Biochemist: The target is the uracil-DNA glycosylase-like domain-containing protein, a bacterial protein.
Target sequence: MKNANVMWVGLSAKKAINAEICAPLHIDTNTGKLVAEIEARCRHASFYKTNLVKFPPLDSKGKLRYPTPEECVLCYPELQVEIQTVNPRVVLLLGNKTATFVLRQIGLQMPKLSYRYRSFEYGGKWYVPIQHPSYIMVYKRKEKNRYVQAVKAVIERLVS
The binder is a nanobody, numbered sequentially along the chain shown.
Starting sequence: QVQLVESGGGLVQAGDSLRLACAASGITVSTYSMGWFRQAPGKEREYIARILAIGSYTYYADSVKGRYTISRDNAKNTAYLQMNSLKPEDTANYYCAASKLPTANDLEELYDYWGQGTQVTVSS

Modelled complex:
Amino acid sequence: MKNANVMWVGLSAKKAINAEICAPLHIDTNTGKLVAEIEARCRHASFYKTNLVKFPPLDSKGKLRYPTPEECVLCYPELQVEIQTVNPRVVLLLGNKTATFVLRQIGLQMPKLSYRYRSFEYGGKWYVPIQHPSYIMVYKRKEKNRYVQAVKAVIERLVS
Amino acid sequence: QVQLVESGGGLVQAGDSLRLACAASGITVSTYSMGWFRQAPGKEREYIARILAIGSYTYYADSVKGRYTISRDNAKNTAYLQMNSLKPEDTANYYCAASKLPTANDLEELYDYWGQGTQVTVSS
């Protein structure tokens, strides 16, 4: 049985090699390295990584696209079981599309993101929308340390 | 009435290969997500692989990546687990499972139907 007190939830699987799905937030990517940096700094936290949509959504040319709302709905029951079974105290919702969808399912609205993260209690767990690490690495690299400290802070406050 | 029956287990030596089969009745394997789990003596049952109903995408546990391959044969209504480069730590009872969810994950709770298991013993 996998148990962790913090769950990272991305939008969708990004990559498949010979139909095999690559692990979410893999350490070999710049995004995965940023996540690992945050995890290494968090005391008394254990981590589970997943995506809302469990397969890479592809367009007619085989290129990665955003998942449709229907695909998100299709996959959401699996995410609900993950959350129930892993039983995290903190669920980090990575990026606008992921957070908007998940918060809507529990009757909440996506807030405007800053580095002072809003946290929402639902079913004994904290749901926290944050920027996706890839957004930081691609568009906000100068703010990386601020992001790391802000995410570390909200994790440590809510897991204790 | 759904039945999953595993076969192909046995005693092999380290480095050998073995193919497990999971014959299904009462469901259509092509429309279910199929998974393999194993339970070593004195340990909790662990996830090892799955093949999704949607897109036939596959996932593997880190402990078996590169050595195991999950597949299915829709004409035979059967899922398979090809196990290569077997090690003594692969010794376990191996279970086939099926989920109504098109993307099922590595959590046992997502699987609706289970086989009775087939024993694999790998000697050094």
Every structure and every binding outcome discussed here is computed; none has been measured. The first edit is Leu101 to Phe, in CDR3. What does Leu101 do beforehand?

Structural biologist: Nothing that can be read reliably, because the starting design has no confidently predicted placement on the target. With the edit, the modelled interaction gets stronger, and this mutant becomes the reference. Phe101 sits against the target's Pro77, Glu78 and Val81. The likely reason is that a broad aromatic ring offers this largely nonpolar patch more surface.

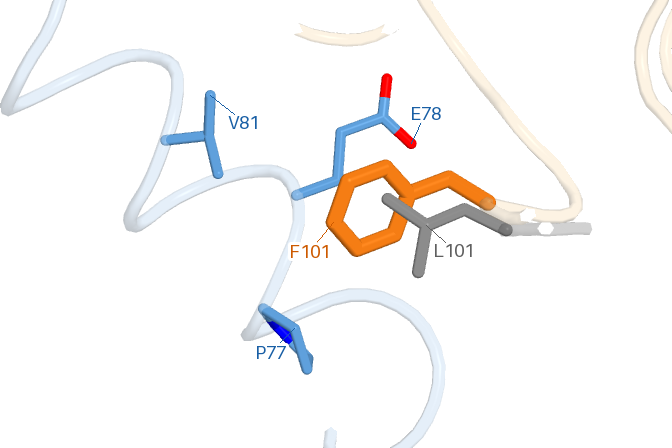
Leu101 to Phe beside the target's Pro77, Glu78 and Val81, with the old side chain in gray, the new one in orange and target residues in blue. Dashes in these pictures mark polar contacts in a single prediction; the text follows the consensus of the predictions, so the two can differ.

Biochemist: Next, Ala104 to Arg, also in CDR3. Ala104 uses its backbone to hydrogen-bond the target's Glu78.

Structural biologist: Predicted affinity decreases, so the reference stands. Arg104 keeps that backbone bond, but two neighbours lose contacts: Thr103 no longer packs against target Phe55, and Asn105 loses its own backbone bond to Glu78. A long side chain probably disturbs the loop here, even with a charge opposite to that of Glu78.

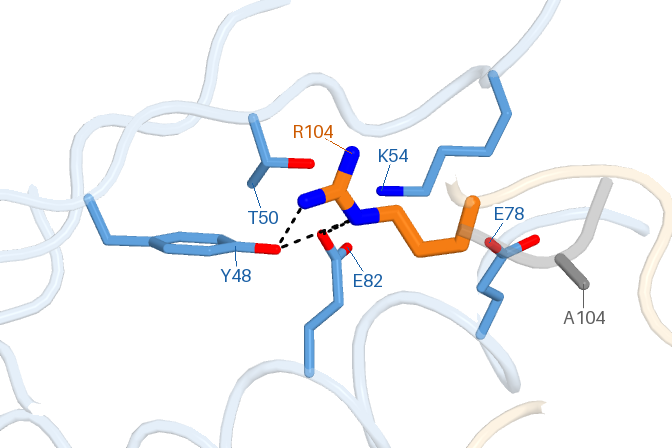
Ala104 to Arg, shown with the target's Tyr48, Thr50, Lys54, Glu78 and Glu82.

Biochemist: Now Leu110 to Tyr, near the end of CDR3. Leu110 packs against Glu78 and Val81 of the target.

Structural biologist: This mutant is expected to be a much weaker binder than the reference. Tyr110 has no reliable modelled position, so its contacts can't be compared one by one. Perhaps the bulkier, partly polar ring is poorly accommodated where leucine fits.

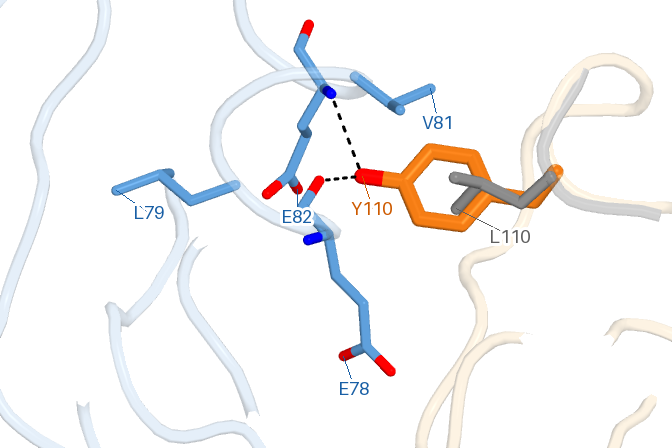
Leu110 to Tyr, shown with the target's Glu78, Leu79, Val81 and Glu82.

Biochemist: Leu52 to Ile moves us to CDR2. Leu52 makes only slight contact with the target's Lys54.

Structural biologist: Predicted affinity is essentially unchanged, and the reference is kept. Ile52 makes an equally slight contact, now with target Phe55. Two nonpolar side chains of the same size, both at the margin of the interface, would be expected to behave alike.

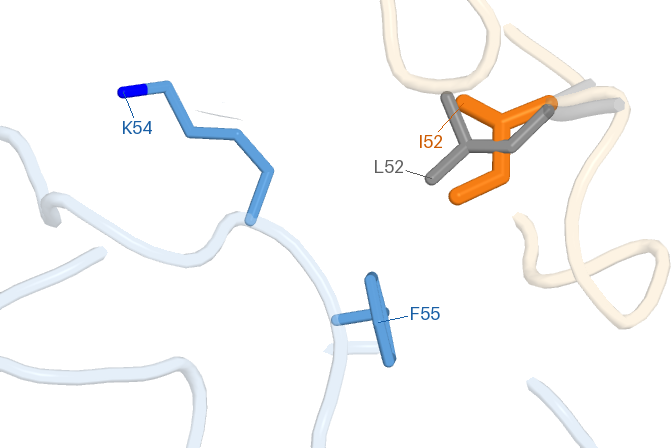
Leu52 to Ile, shown with the target's Lys54 and Phe55.

Biochemist: Back in CDR3, the edit is Thr103 to Val. Thr103 packs on the target's Lys54 and Phe55 and hydrogen-bonds Glu78.

Structural biologist: The edit is predicted to diminish binding. Val103 can't be placed with confidence. Valine is close to threonine in size but has no hydroxyl, so losing the hydrogen bond to Glu78 is the likely cost.

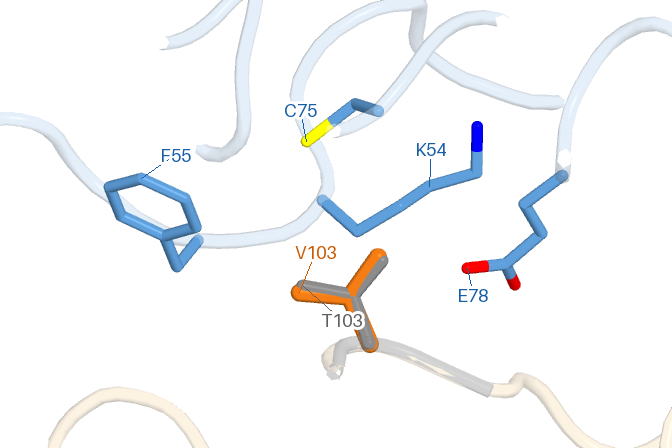
Thr103 to Val, shown with the target's Lys54, Phe55, Cys75 and Glu78.

Biochemist: Thr58 to Arg, in CDR2. Thr58 pairs backbone to backbone with the target's Ala19 and Ile21.

Structural biologist: Here the mutant is expected to be a stronger binder, and Arg58 is carried forward in the new reference. The backbone pairing survives, and the arginine side chain adds a hydrogen bond to the backbone of target Asn18. That extra reach plausibly accounts for the gain.

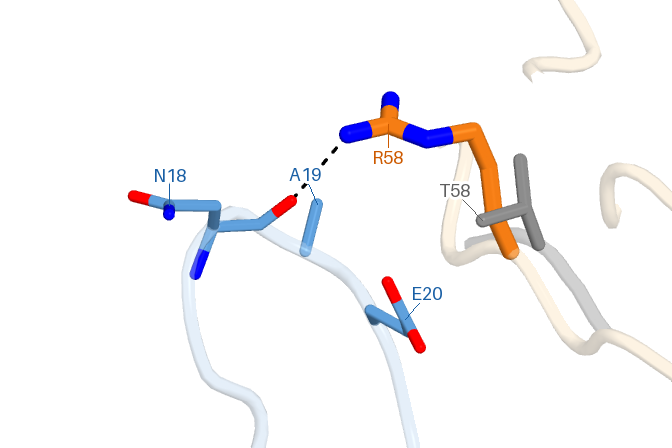
Thr58 to Arg, shown with the target's Asn18, Ala19 and Glu20.

Biochemist: Two CDR2 edits come together: Tyr57 to Leu and Arg58 to Lys. Tyr57 packs on the target's Ala16, Ala19, Ile21, Phe55 and Pro56, while Arg58 makes the bonds just described.

Structural biologist: The modelled interaction gets much weaker, so both edits are dropped. Leu57 keeps only Ile21 and Phe55, and Lys58 has no lasting contact. Further off, Ala104 loses its backbone bond to Glu78. Leucine's smaller, non-aromatic side chain may cover too little, but this pair can't apportion the blame.

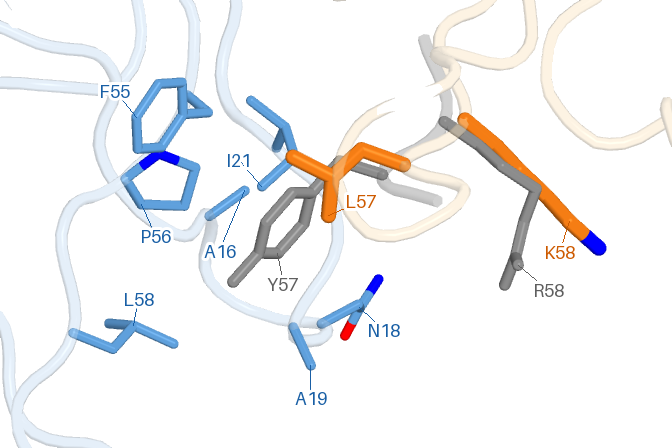
Tyr57 to Leu and Arg58 to Lys, shown with the target's Ala16, Asn18, Ala19, Ile21, Phe55, Pro56 and Leu58.

Biochemist: Another pair, in CDR3: Phe101 to Tyr and Asn105 to Gln. Phe101 packs on the target's Pro77, Glu78 and Val81. Asn105 hydrogen-bonds Tyr48 and Glu82, packs on Glu82, and has a backbone bond to Glu78.

Structural biologist: Predicted affinity decreases. Tyr101 loses Val81. Gln105 gives up Tyr48 but gains a hydrogen bond to Thr50 and packing on Lys54, keeping its other contacts. Tyrosine's added hydroxyl may suit the nonpolar patch less well, though the two effects remain tangled.

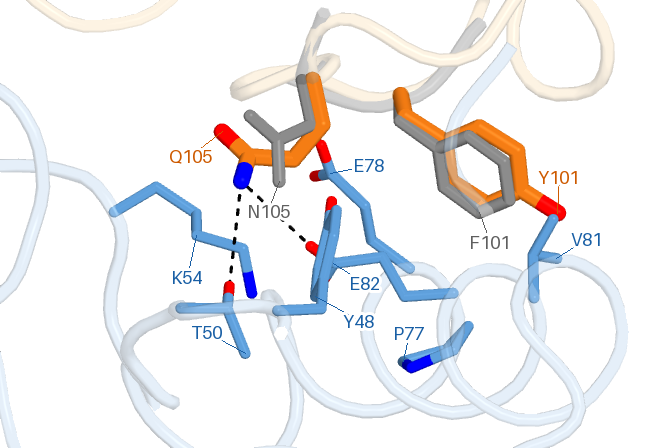
Phe101 to Tyr and Asn105 to Gln, shown with the target's Tyr48, Thr50, Lys54, Pro77, Glu78, Val81 and Glu82.

Biochemist: Thr103 again, this time to Pro. In the reference it still packs on Lys54 and Phe55 and hydrogen-bonds Glu78 of the target.

Structural biologist: This one is expected to be a far weaker binder. Pro103 holds on to Lys54 alone. Like valine, proline lacks the hydroxyl that can bond Glu78, and its rigid ring may also strain the loop.

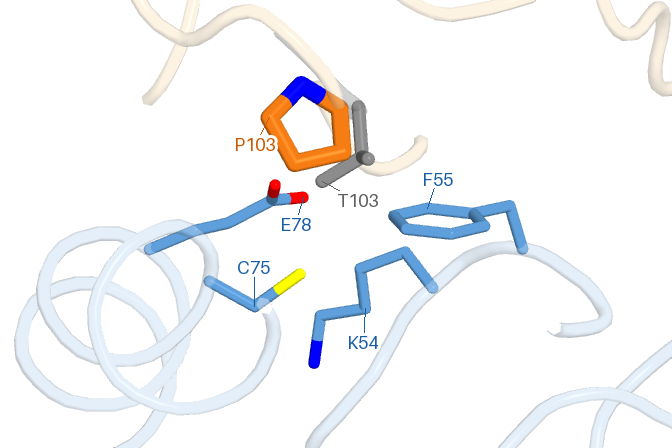
Thr103 to Pro, shown with the target's Lys54, Phe55, Cys75 and Glu78.

Biochemist: In CDR2, Ile54 to Phe. Ile54 packs on the target's Phe55.

Structural biologist: The edit is predicted to diminish binding, although Phe54 keeps Phe55 and adds Leu74. Asn105 also gains a hydrogen bond to target Thr50, while Pro102 loses its packing on Leu74. Perhaps the larger ring crowds Pro102 out, but the contacts alone don't settle the matter.

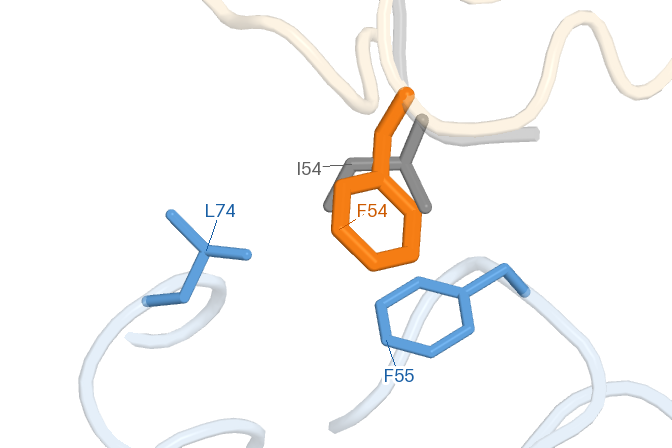
Ile54 to Phe, shown with the target's Phe55 and Leu74.

Biochemist: Leu107 to Val, in CDR3. Leu107 packs on five target residues: Lys2, Tyr48, Glu82, Thr85 and Val86.

Structural biologist: The modelled interaction gets weaker, and leucine stays. Val107 touches only Thr85, while neighbouring Asp106 gains packing on Lys2. A shorter side chain probably can't fill the same space.

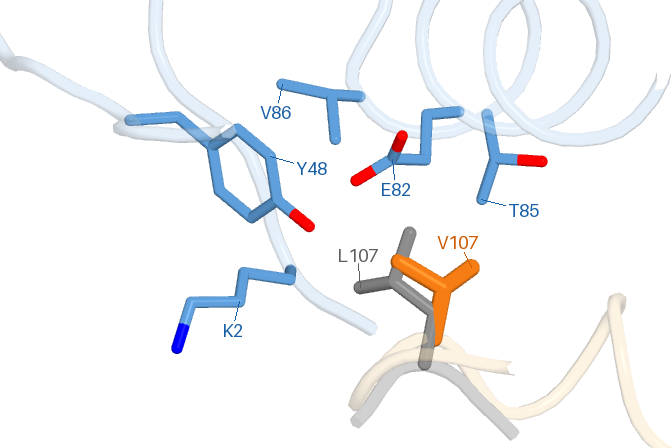
Leu107 to Val, shown with the target's Lys2, Tyr48, Glu82, Thr85 and Val86.

Biochemist: Ala104 to Ser. Ala104 still has its backbone hydrogen bond to target Glu78.

Structural biologist: Predicted affinity increases, and Ser104 enters the reference. Its backbone bond is unchanged, and its side chain shows no new contact of its own. The gains lie nearby: Asn105 hydrogen-bonds Thr50, and Leu110 packs on Glu82. Serine is small enough to leave the loop in place, but why it surpasses alanine isn't clear.

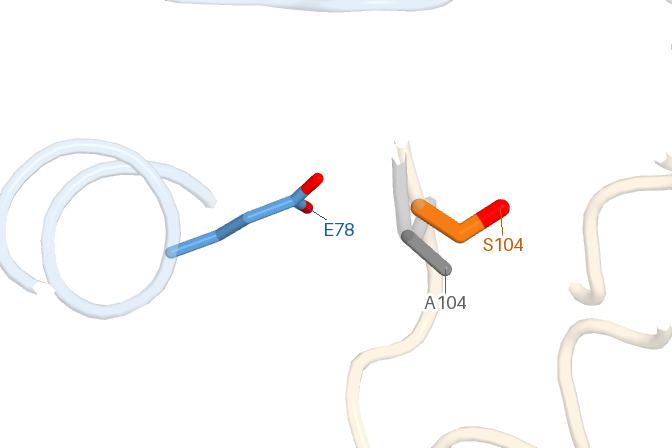
Ala104 to Ser, shown with the target's Glu78.

Biochemist: Tyr57 to Met, as a single edit. Tyr57 packs on the target's Ala16, Ala19, Ile21, Phe55 and Pro56.

Structural biologist: The mutant is expected to be a weaker binder. Met57 retains Ile21 and Pro56, and Leu52 gains Ile21. Elsewhere, Tyr59 loses its hydrogen bond to the backbone of Lys54, Asn105 its packing on Lys54, and Leu110 its packing on Glu82. A flexible, non-aromatic chain seems a poor substitute for tyrosine's broad ring.

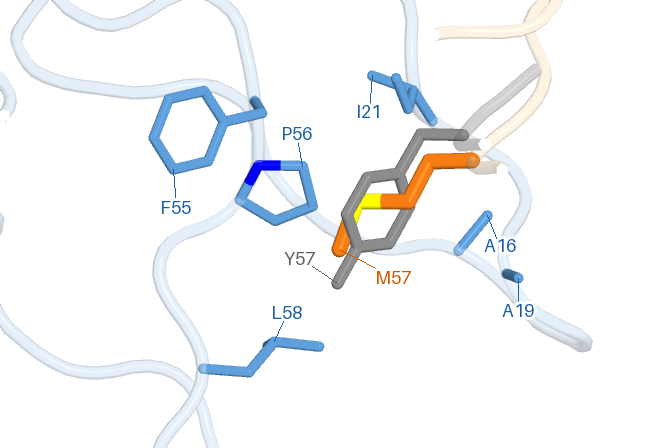
Tyr57 to Met, shown with the target's Ala16, Ala19, Ile21, Phe55, Pro56 and Leu58.

Biochemist: Leu107 to Ile. Leu107 has the same five target neighbours as before: Lys2, Tyr48, Glu82, Thr85 and Val86.

Structural biologist: Predicted affinity decreases. Ile107 keeps Tyr48, Glu82 and Thr85 but loses Lys2 and Val86. Asp62 also loses its hydrogen bond to target His26, and Leu110 its packing on Glu82. Since isoleucine matches leucine in size and greasiness, side-chain shape is the likely difference.

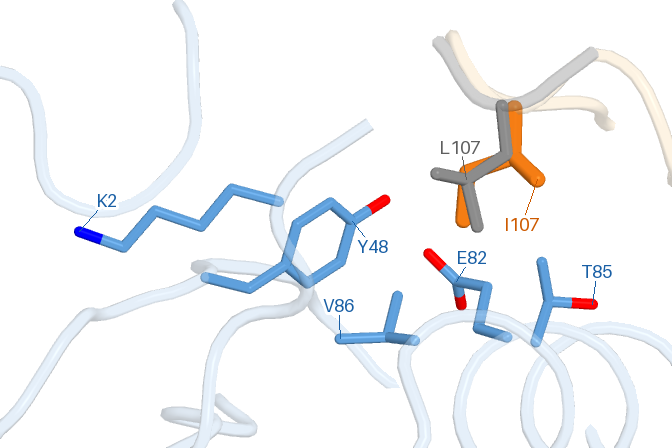
Leu107 to Ile, shown with the target's Lys2, Tyr48, Glu82, Thr85 and Val86.

Biochemist: And Leu107 to Pro, replacing the same five-residue contact?

Structural biologist: Binding is predicted to diminish greatly. The model gives Pro107 no dependable position, so no contacts can be listed. Proline is smaller and restricts the backbone, either of which could upset this part of the loop.

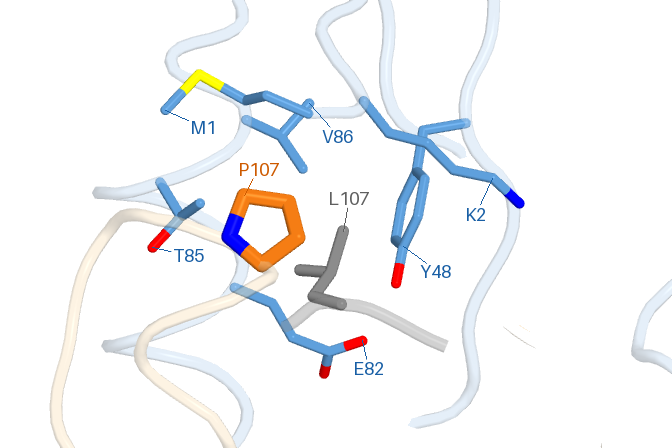
Leu107 to Pro, laid onto the earlier design's pose, with the target's Met1, Lys2, Tyr48, Glu82, Thr85 and Val86.

Biochemist: A pair spanning two loops: Arg58 to Lys and Asn105 to Gly. Arg58 bonds the backbone of target Asn18 and pairs with Ala19 and Ile21. Asn105 hydrogen-bonds Tyr48, Thr50 and Glu82, packs on Lys54 and Glu82, and has a backbone bond to Glu78.

Structural biologist: The modelled interaction gets stronger, so both edits join the reference. Yet Lys58 keeps only the backbone pairing, and Gly105 has no lasting target contact. Leu110 loses Glu78, and Asp106 now sits near Glu82, a like charge. The contacts don't explain the gain, nor can it be assigned to either edit.

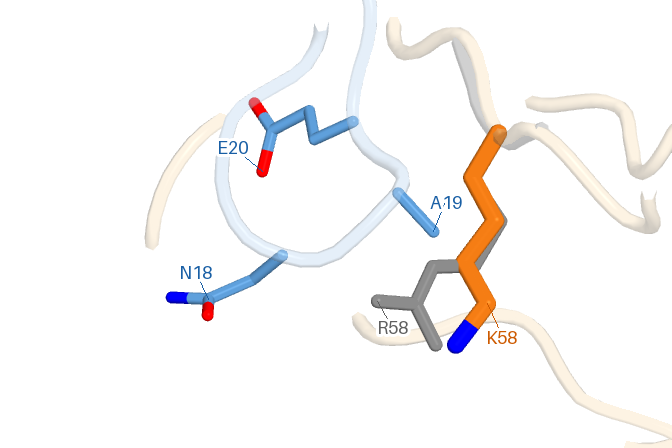
Arg58 to Lys, shown with the target's Asn18, Ala19 and Glu20.

Biochemist: Lys58 to Glu. Lys58 pairs through its backbone with the target's Ala19 and Ile21.

Structural biologist: This is expected to be a much weaker binder. The pairing disappears, leaving Glu58 a faint touch on Ile21. Tyr57 loses Ala16 and Ala19, though Lys65 gains packing on Glu20. Reversing the charge probably suits this edge badly, with acidic Glu20 close by.

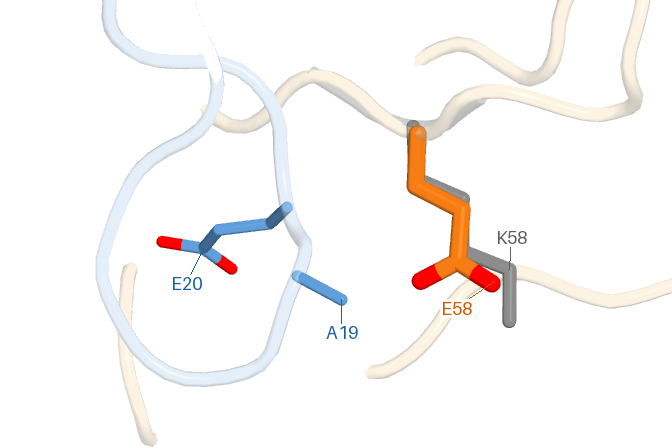
Lys58 to Glu, shown with the target's Ala19 and Glu20.

Biochemist: Last, Ser104 to Asp. Ser104 makes a backbone hydrogen bond to target Glu78.

Structural biologist: Predicted affinity decreases sharply, and the reference keeps serine. Asp104 retains the backbone bond but brings its negative charge close to that of Glu78, so repulsion is the likely problem. Tyr57 trades Ala16 for Leu58, and Asp106 is no longer near Glu82.

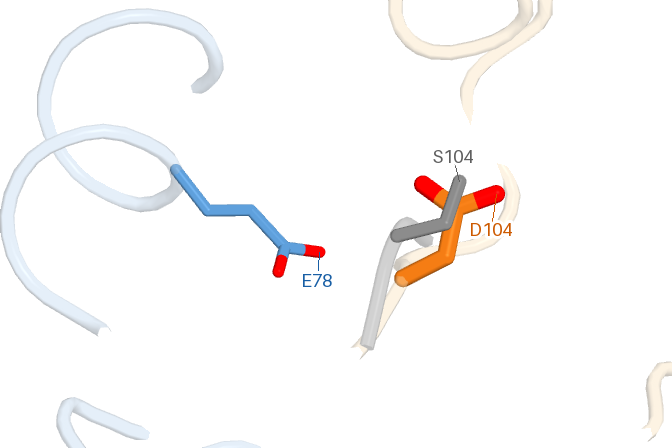
Ser104 to Asp, shown with the target's Glu78.

Biochemist: Which design is the overall best?

Structural biologist: The reference carrying Lys58, Phe101, Ser104 and Gly105. It is predicted to bind far better than the starting design, with a confidently modelled interface.
Final sequence: QVQLVESGGGLVQAGDSLRLACAASGITVSTYSMGWFRQAPGKEREYIARILAIGSYKYYADSVKGRYTISRDNAKNTAYLQMNSLKPEDTANYYCAASKFPTSGDLEELYDYWGQGTQVTVSS

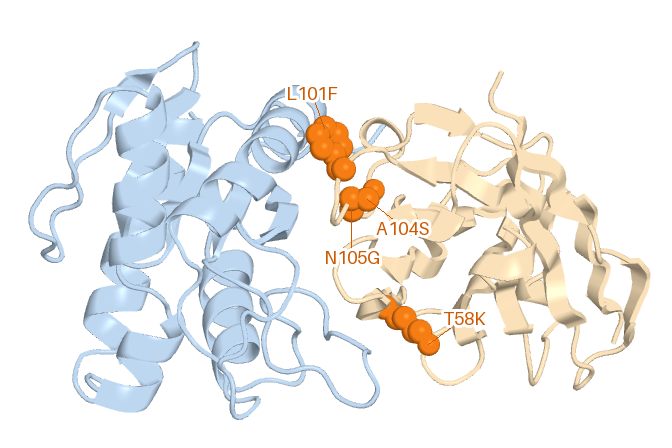
The whole final complex, with the target in pale blue, the binder in pale orange and the side chains that differ from the start as orange spheres.

Biochemist: So what does this target want from a binder?

Structural biologist: The predictions favor nonpolar side chains of the right shape in CDR3. Phe101 covers Pro77, Glu78 and Val81; tyrosine there is doubtful, having been tried only alongside another edit. Leu107 nestles among Lys2, Tyr48, Glu82, Thr85 and Val86, and valine, isoleucine and proline all do worse. Leu110 is preferred to tyrosine.

Between them, Thr103 should keep its hydroxyl for Glu78, since both valine and proline weaken the prediction. Position 104 wants something small: serine over alanine, with neither arginine nor aspartate. Gly105 is acceptable in the final combination, but its own contribution is unknown.

In CDR2, Tyr57 provides a broad aromatic surface against Ala16, Ala19, Ile21, Phe55 and Pro56. Methionine is worse, and leucine fares badly in a pair. Position 58 needs to preserve the backbone pairing with Ala19 and Ile21. Arginine improves on threonine, lysine works in the final design, and glutamate should be avoided. Ile54 is favored over phenylalanine, while position 52 accepts leucine or isoleucine.

Above all, avoid adding negative charge near Glu78 or at position 58, and don't assume that more contacts mean a better prediction: Phe54 gains one and loses ground, while the Lys58 and Gly105 pair sheds several and improves.